Scientist: The target is a 4-methyl-5(B-hydroxyethyl)-thiazole monophosphate biosynthesis protein from Mycoplasmatota, or possibly one domain of it: MKILVLVHNHFNDIELGTTLAILSKWPSISKITIYNPDSTIKQVVGQCNVLKLDVEHTFNFDEYDAIFIPGGKGAQTLRKDTKSIEIIKKFRANKQKYIFAICDAPNVLYENKIIDDNISYSSYPIDTPFLFGAKRTEALATVDGNIVTGRSPYATFEFAFKILETLFKNNLEEVAKYKKALKGE

The starting design is a 90-residue minibinder: SHLAVIKAFQKMGEEAAKIESPEEKVEALMELMRMVRKEIKYLRRLKEEDPENAEEYEALLEMLYDLKVKLGKMGRAAMARLEAEQAANN

The predicted pose of the binder on its target:
């Protein structure tokens, strides 16, 4: 299982760091690539100024099984980045590939019809409920087929484990054991 | 009954559509949207707790999802009109 992380400056440090830490310890996740399409950006920095990550600018689309998009203030840049949106649309058009998005990133996906009114999802609440899809949920994390979404930075643990459960349906007992170990149980 | 609640929300949406003031219309639609979202959450829980009637709950949920799409369209139009009126008064 190989995951592309599409990221912009001012990503949410909790969402990206915690999700990657949880996913990277899973044996079947063999590659995680930190990516931004802008070749002038060598490094992205989180909105809390805690995480700094080098980024790659090219990838082989057929190599990756999933795309992960963190939220935070970086979602405002994503919203205006047509190349990134086209990449996500390419993942969405392939039924064998997964999309993981958290916080404001799922709102960007709805705005661009990558998530439509037939898809259940979680996203960061905004003051104007009219901008949400019909099947948006109040849950911390929502799974709809190959699309896994999280509500907020606080939802990151639940979101990451929903990713593992979705990717590894034949190993749910091992996912549950890992979750208990992470809780210190 | 659950159907009676959904029909009441649909009627409230029809009445909100008749509101002339964009500010009042936005407020009415925001409150109705909150009520619809709460009912969706409730019906989702009932569907999980009573899988023998899951198809009935899903049919009710689809009515609420359709209503939410309509309320969203009206709300966005009312907000755009409110913003235009505020800009014209400056």
């Amino acid at each position: 299982m190989k995951i592309l992380v599409l990221v912009h400056n001012h990503f949410n440090d909790i969402e990206l760091g915690t999700t990657l830490a949880i996913l990277s310890k899973w044996p079947s996740i063999s590659k995680i690539t930190i990516y931004n399409p802008d070749s002038t950006i060598k490094q992205v920095v989180g909105q809390c100024n805690v995480l700094k990550l080098d980024v790659e600018h090219t990838f082989n689309f057929d190599e990756y099984d999933a795309i992960f998009i963190p939220g935070g203030k970086g979602a405002q840049t994503l919203r205006k980045d047509t190349k990134s949106i086209e990449i996500i649309k390419k993942f969405r058009a392939n039924k064998q590939k997964y999309i993981f998005a958290i916080c404001d990133a799922p709102n960007v996906l709805y705005e661009n019809k990558i998530i439509d009114d037939n898809i259940s999802y979680s996203s960061y609440p905004i003051d104007t409920p009219f901008l949400f899809g019909a099947k948006r949920t109040e849950a911390l994390a929502t799974v709809d087929g190959n699309i896994v979404t999280g509500r907020s930075p606080y939802a990151t643990f639940e979101f990451a484990f929903k990713i593992l459960e979705t990717l590894f349906k034949n190993n749910l007992e091992e996912v549950a054991k890992y979750k208990k170990a992470l809780k210190g149980e | 009954s659950h159907l009676a609640v959904i029909k009441a929300f649909q009627k409230m949406g029809e009445e909100a559509a008749k509101i002339e003031s964009p500010e009042e219309k936005v407020e009415a639609l925001m409150e109705l949207m909150r009520m619809v979202r709460k009912e969706i959450k409730y019906l989702r829980r009932l569907k999980e707790e009573d899988p023998e009637n899951a198809e009935e709950y899903e049919a009710l949920l689809e009515m609420l999802y359709d209503l939410k799409v309509k309320l969203g369209k009206m709300g966005r139009a009312a907000m755009a009109r409110l913003e235009a009126e505020q800009a014209a008064n400056n």

How does it sit on the target?

Colleague: Every structure and binding effect we discuss is computed, not measured. The binder's second and third helices lie against a short target helix, P129 to L131, and nearby loops. Residues numbered above 90 are always the target's, and the others we mention are the binder's.

L29, M30, M33, R76 and M79 gather around the target's F130. Further along, Y65 rests against A134 and K135, K68 hydrogen-bonds to the backbone of A134, and V69 touches D117. The target's K135 makes a salt bridge with E62 and a backbone hydrogen bond with R44. K41 lies against E138, while R37 forms a salt bridge with that glutamate, close to the target's R136.

Scientist: Say we engineer R44H and Y65L into the binder. Is the prediction a gain, a loss, or no real change in binding?

Colleague: A large predicted loss. In the starting design, R44 on helix 2 reaches the K135 backbone and touches T137, while Y65 on helix 3 covers A134 and K135. The variant cannot be placed reliably on the target, so its contacts are unknown. Both replacements are shorter and may fall short of those partners, but we can't apportion the blame. The starting design remains our reference, the best so far.

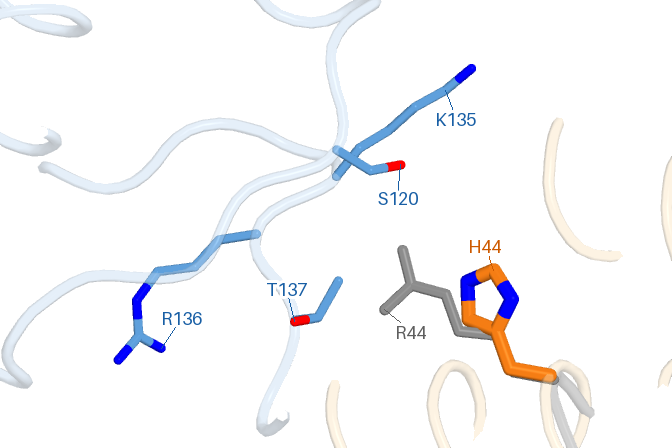
R44H, with the variant laid onto the earlier design's pose, showing the old side chain in gray, the new one in orange and target residues including K135, R136 and T137 in blue. Here and below, any dashes link polar atoms that lie close in one sampled model; the text counts only contacts that most of the models share.

Scientist: Tell me what R37Q does to predicted affinity for the target.

Colleague: It raises it in the prediction. On helix 2, arginine pairs with E138 but also brings its positive charge near the target's R136. Neutral glutamine only grazes either one. Relieving that repulsion is probably worth more than the lost salt bridge. R37Q is carried into the reference.

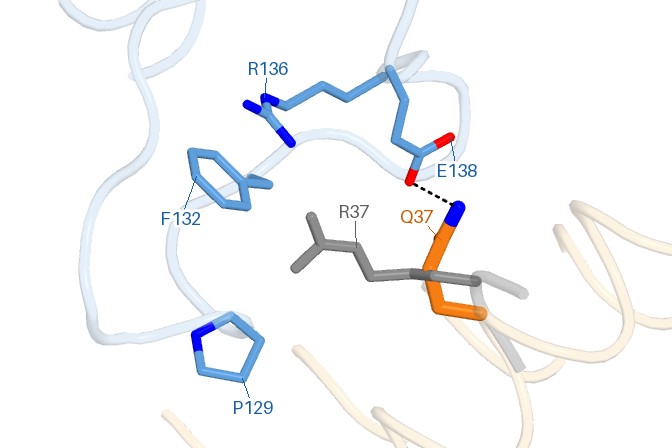
R37Q beside target residues P129, F132, R136 and E138.

Scientist: Is Y65H likely to be harmful to binding?

Colleague: Yes, it's predicted to be very harmful. Histidine still lies against A134 and K135, and the binder's V26 even picks up a contact with F130, so the contacts alone don't explain the drop. Perhaps the smaller, more polar ring covers this loop less well than tyrosine. The reference keeps Y65.

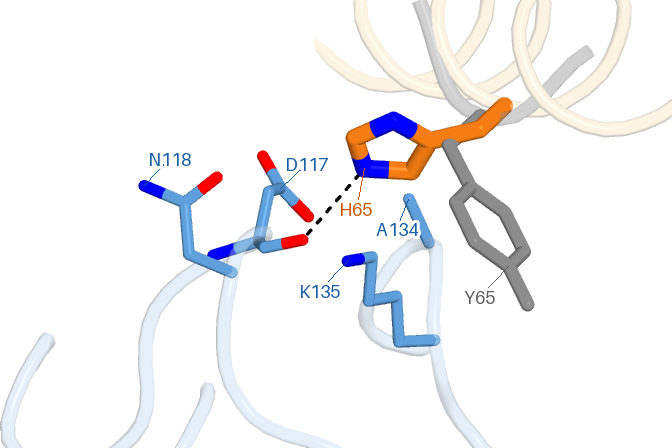
Y65H with target residues D117, N118, A134 and K135.

Scientist: Does G72S improve predicted binding, or is it a liability?

Colleague: It improves predicted binding. Glycine at this helix 3 position hardly reaches the target's F130, whereas serine sits against it. The small side chain may fill a gap, and serine also generally suits a helix somewhat better than glycine. The reference now carries R37Q and G72S.

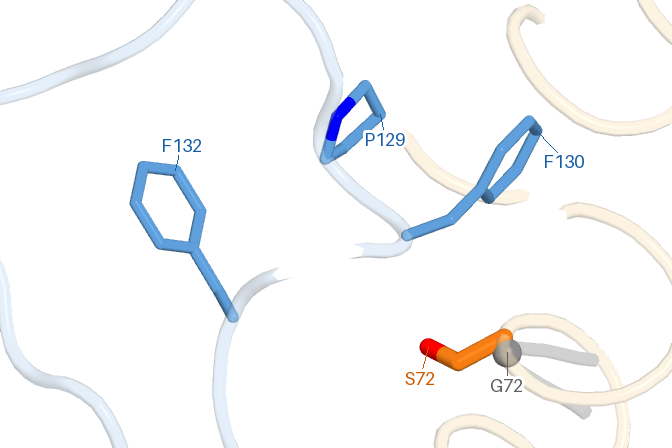
G72S near target residues P129, F130 and F132.

Scientist: Rank V69I against the reference: which is expected to bind more strongly?

Colleague: Neither; their predicted binding is about equal. Valine on helix 3 touches the target's D117, and isoleucine, one carbon larger, reaches A134 as well. The extra contact brings no evident benefit, so V69 stays.

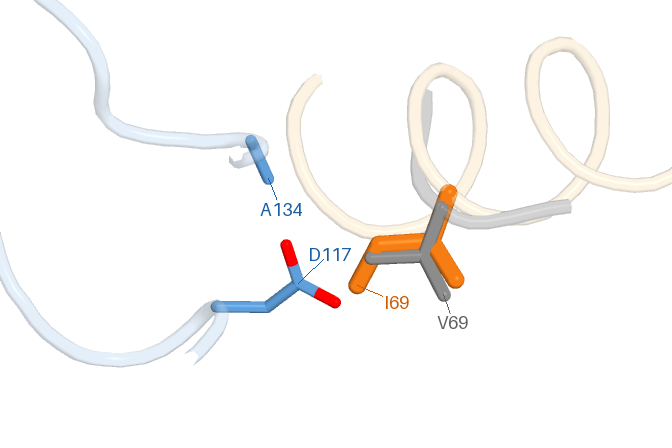
V69I with target residues D117 and A134.

Scientist: Say we put L29A into the binder. Gain, loss, or no real change?

Colleague: A loss in computed binding. Leucine on helix 2 lies against the target's F130. Alanine still touches it, but a lone methyl group presumably buries less of the aromatic ring. We keep L29.

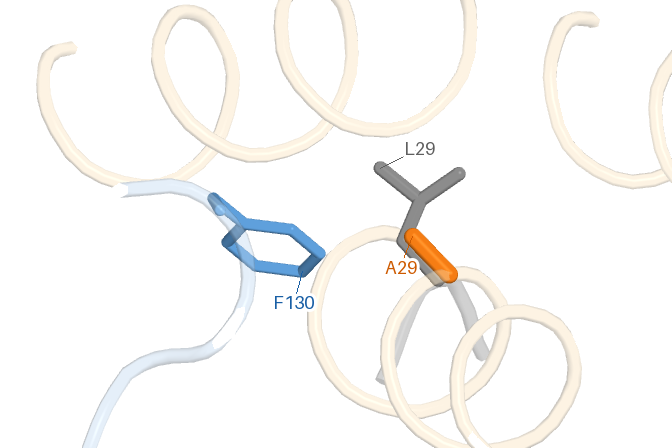
L29A next to the target's F130.

Scientist: What does M33R do to affinity for the target?

Colleague: It lowers the predicted affinity sharply. Methionine on helix 2 nestles against P129 and F130. Arginine keeps both contacts and adds a hydrogen bond to the P129 backbone. The likely trouble is the cost of partly burying a charge against these nonpolar side chains, which that bond may not repay. M33 stays.

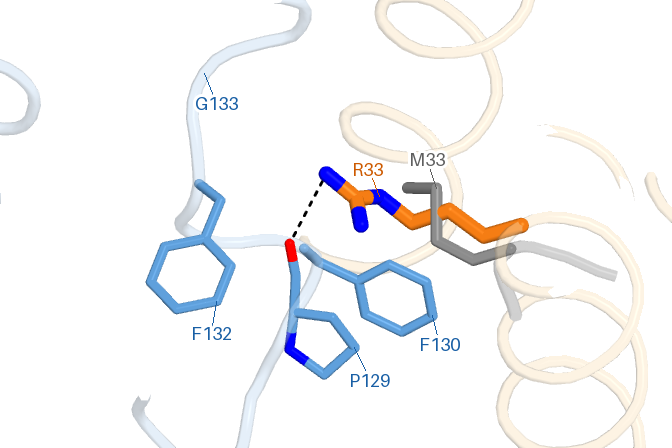
M33R with target residues P129, F130, F132 and G133.

Scientist: Are L29I and G75I together likely to harm binding?

Colleague: Yes, the pair is expected to do a great deal of harm. Position 29 loses its steady contact with F130, while position 75 on helix 3, which only brushes that residue as glycine, now presses against it. M33 comes away from P129, and S72 trades its packing against F130 for a hydrogen bond to that residue's backbone. Added bulk at 75 or altered branching at 29 could be shifting the fit, but this variant can't separate them. Neither is kept.

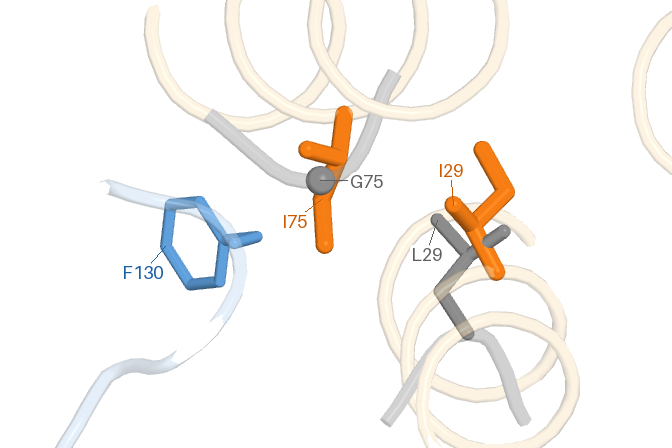
G75I and L29I around the target's F130.

Scientist: Does V26I with I40V improve binding, or is the pair a liability?

Colleague: It improves modelled binding. Both sit on helix 2. Position 26 only skims F130 before and after, and position 40 has no consistent contact with the target in either form. Elsewhere, Q37 gains a hydrogen bond to E138. A subtle change in how the helix settles might be responsible, but the direct contacts don't explain the gain, and neither mutation can take the credit alone. Both join R37Q and G72S in the reference.

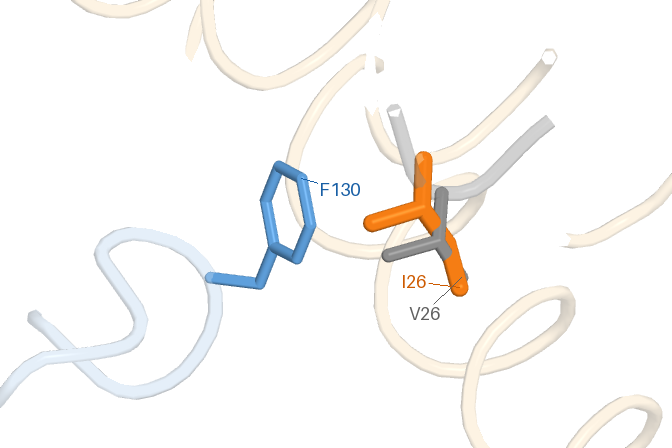
V26I near the target's F130.

Scientist: Rank M30K against the reference. Which binds more strongly in the prediction?

Colleague: Neither; they are predicted to be about equivalent. Lysine on helix 2 touches P129 and F130 just as methionine does. Its hydrocarbon stem may supply the contact while its charged tip stays in water. The reference keeps M30.

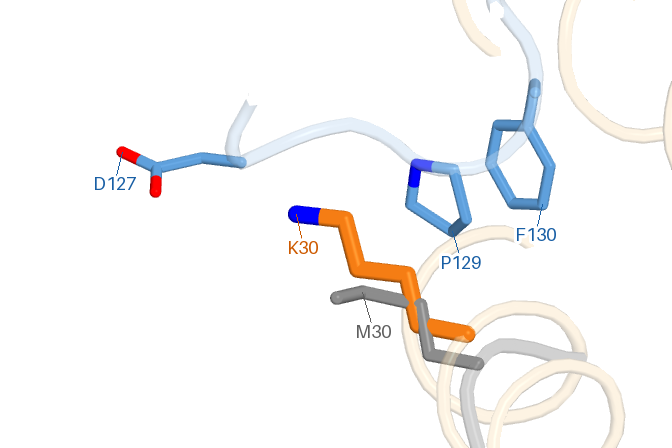
M30K with target residues D127, P129 and F130.

Scientist: Say we combine M30K and V69I. Gain, loss, or no real change?

Colleague: No real change in predicted binding. K30 again preserves methionine's contacts with P129 and F130, and I69 again touches A134 in addition to D117. Two mutations that look neutral separately also look neutral together, and neither is carried forward.

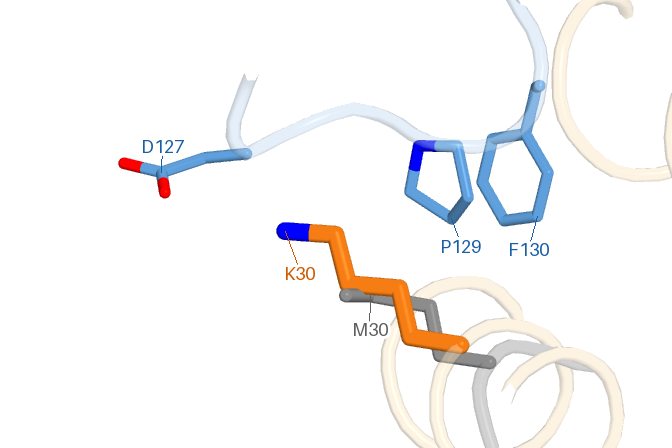
M30K in the combined variant, beside target residues D127, P129 and F130.

Scientist: Tell me what K41R with Y65M does to affinity.

Colleague: It lowers the computed affinity by a wide margin. In the reference, K41 on helix 2 touches E138, and Y65 covers A134 and K135. The variant has no trustworthy bound arrangement from which to read new contacts. Losing the tyrosine ring is a plausible cause, given Y65H, though K41R could contribute. The reference stands.

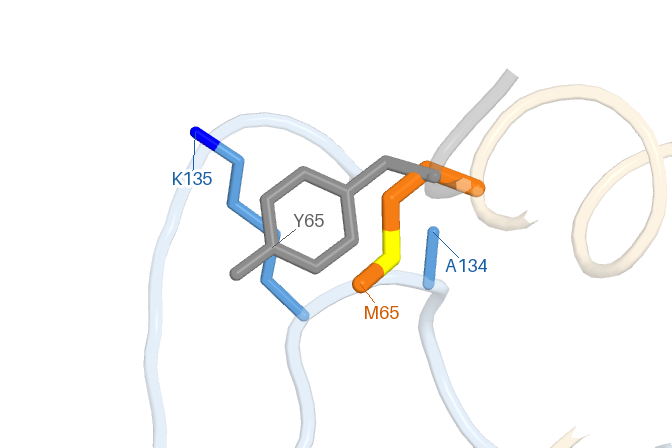
Y65M with target residues A134 and K135.

Scientist: Is K41A with M79R likely to be harmful?

Colleague: Yes, binding is predicted to weaken. Alanine at 41 no longer reaches E138. On helix 3, arginine at 79 retains methionine's contacts with T128 and F130, but nearby R76 stops packing against F130 and L131. The two arginines, about a turn apart, may repel each other, or the missing lysine contact may matter. We can't tell which, and both mutations are dropped.

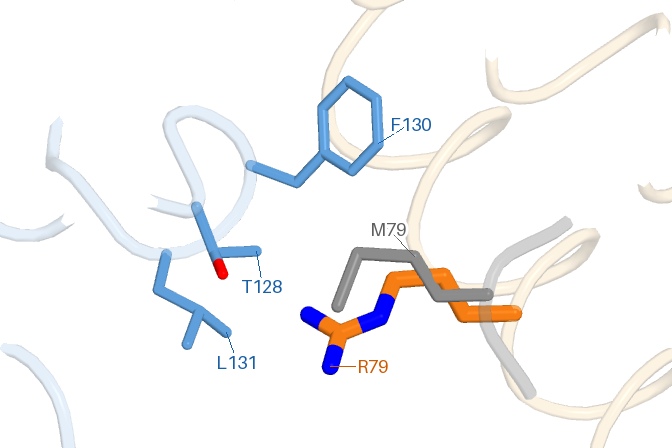
M79R beside target residues T128, F130 and L131.

Scientist: Does L29D improve binding, or is it a liability?

Colleague: It's a predicted liability. Aspartate touches F130, as leucine does, but the surroundings rearrange. I26 meets F130, S72 hydrogen-bonds to that residue's backbone, and K41 forms a salt bridge with E138. Meanwhile, Q37 loses its hydrogen bond to E138, and R76 loses both its packing and its backbone hydrogen bond with F130. Together with L29A, this suggests that the position needs a sizeable nonpolar side chain. L29 stays.

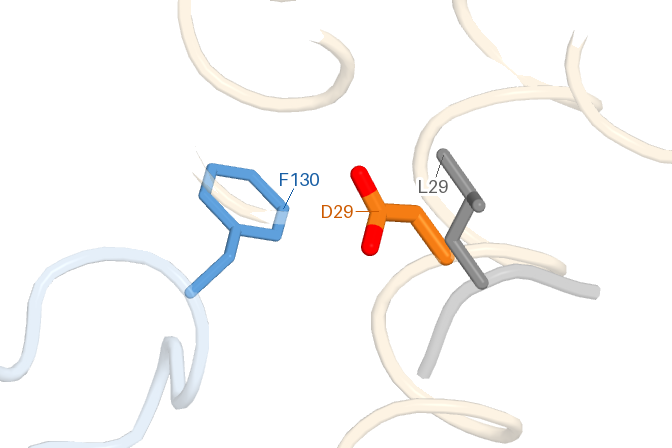
L29D next to the target's F130.

Scientist: Rank K68Y against the reference: which is expected to bind more strongly?

Colleague: The reference, by a large predicted margin. Lysine on helix 3 lies against A134 and hydrogen-bonds to its backbone. Tyrosine still touches A134 but bonds to the P129 backbone instead. R34 and S72 gain hydrogen bonds to the backbones of D127 and F130, respectively, while Q37 loses its bond to E138 and R76 leaves L131. The rigid ring may force a less favorable fit despite the new bonds. K68 is retained.

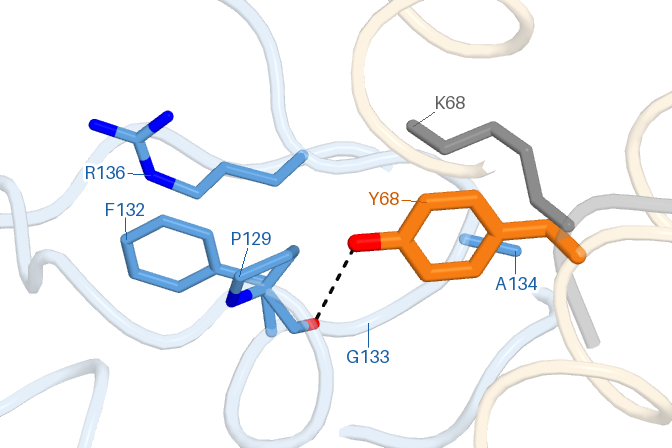
K68Y among target residues P129, F132, G133, A134 and R136.

Scientist: Which design comes out best overall?

Colleague: The one carrying V26I, R37Q, I40V and G72S. It is predicted to bind far better than the starting design, and its modelled interface is a confident one. Its sequence is: SHLAVIKAFQKMGEEAAKIESPEEKIEALMELMRMVQKEVKYLRRLKEEDPENAEEYEALLEMLYDLKVKLSKMGRAAMARLEAEQAANN

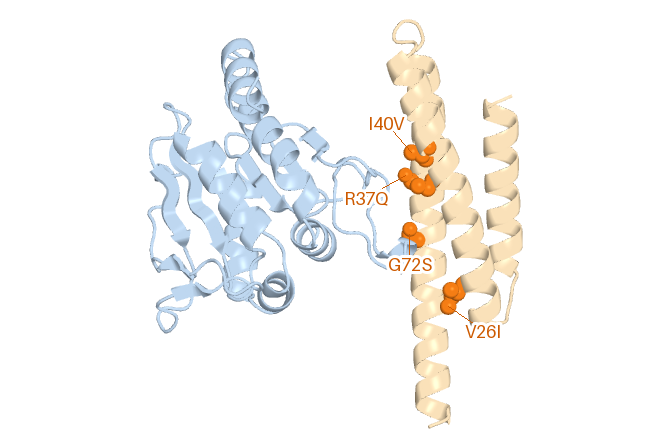
The whole final complex, with the target in pale blue, the binder in pale orange and the side chains that differ from the start as orange spheres.

Scientist: So what does this target want from a binder?

Colleague: The predictions favor a snug, largely nonpolar cradle for the target's P129 and F130. That means leucine at binder position 29, methionine at 33 and a small serine at 72, with R76 and M79 alongside. Position 30 accepts methionine or lysine.

Along the target's A134 and K135, they favor tyrosine at 65 and a lysine at 68 that reaches the backbone, while 69 takes valine or isoleucine. R44, E62 and K41 keep their loop contacts in the best design, though none is changed alone. Near the target's R136, neutral glutamine at 37 is preferred to arginine. I26 and V40 are supported only as a pair.

The predictions argue against shrinking or charging position 29, putting arginine at 33, replacing Y65, putting tyrosine at 68, or combining isoleucines at 29 and 75. They also caution against judging a design by its added hydrogen bonds or salt bridges, since several variants gain those and are still expected to bind more weakly.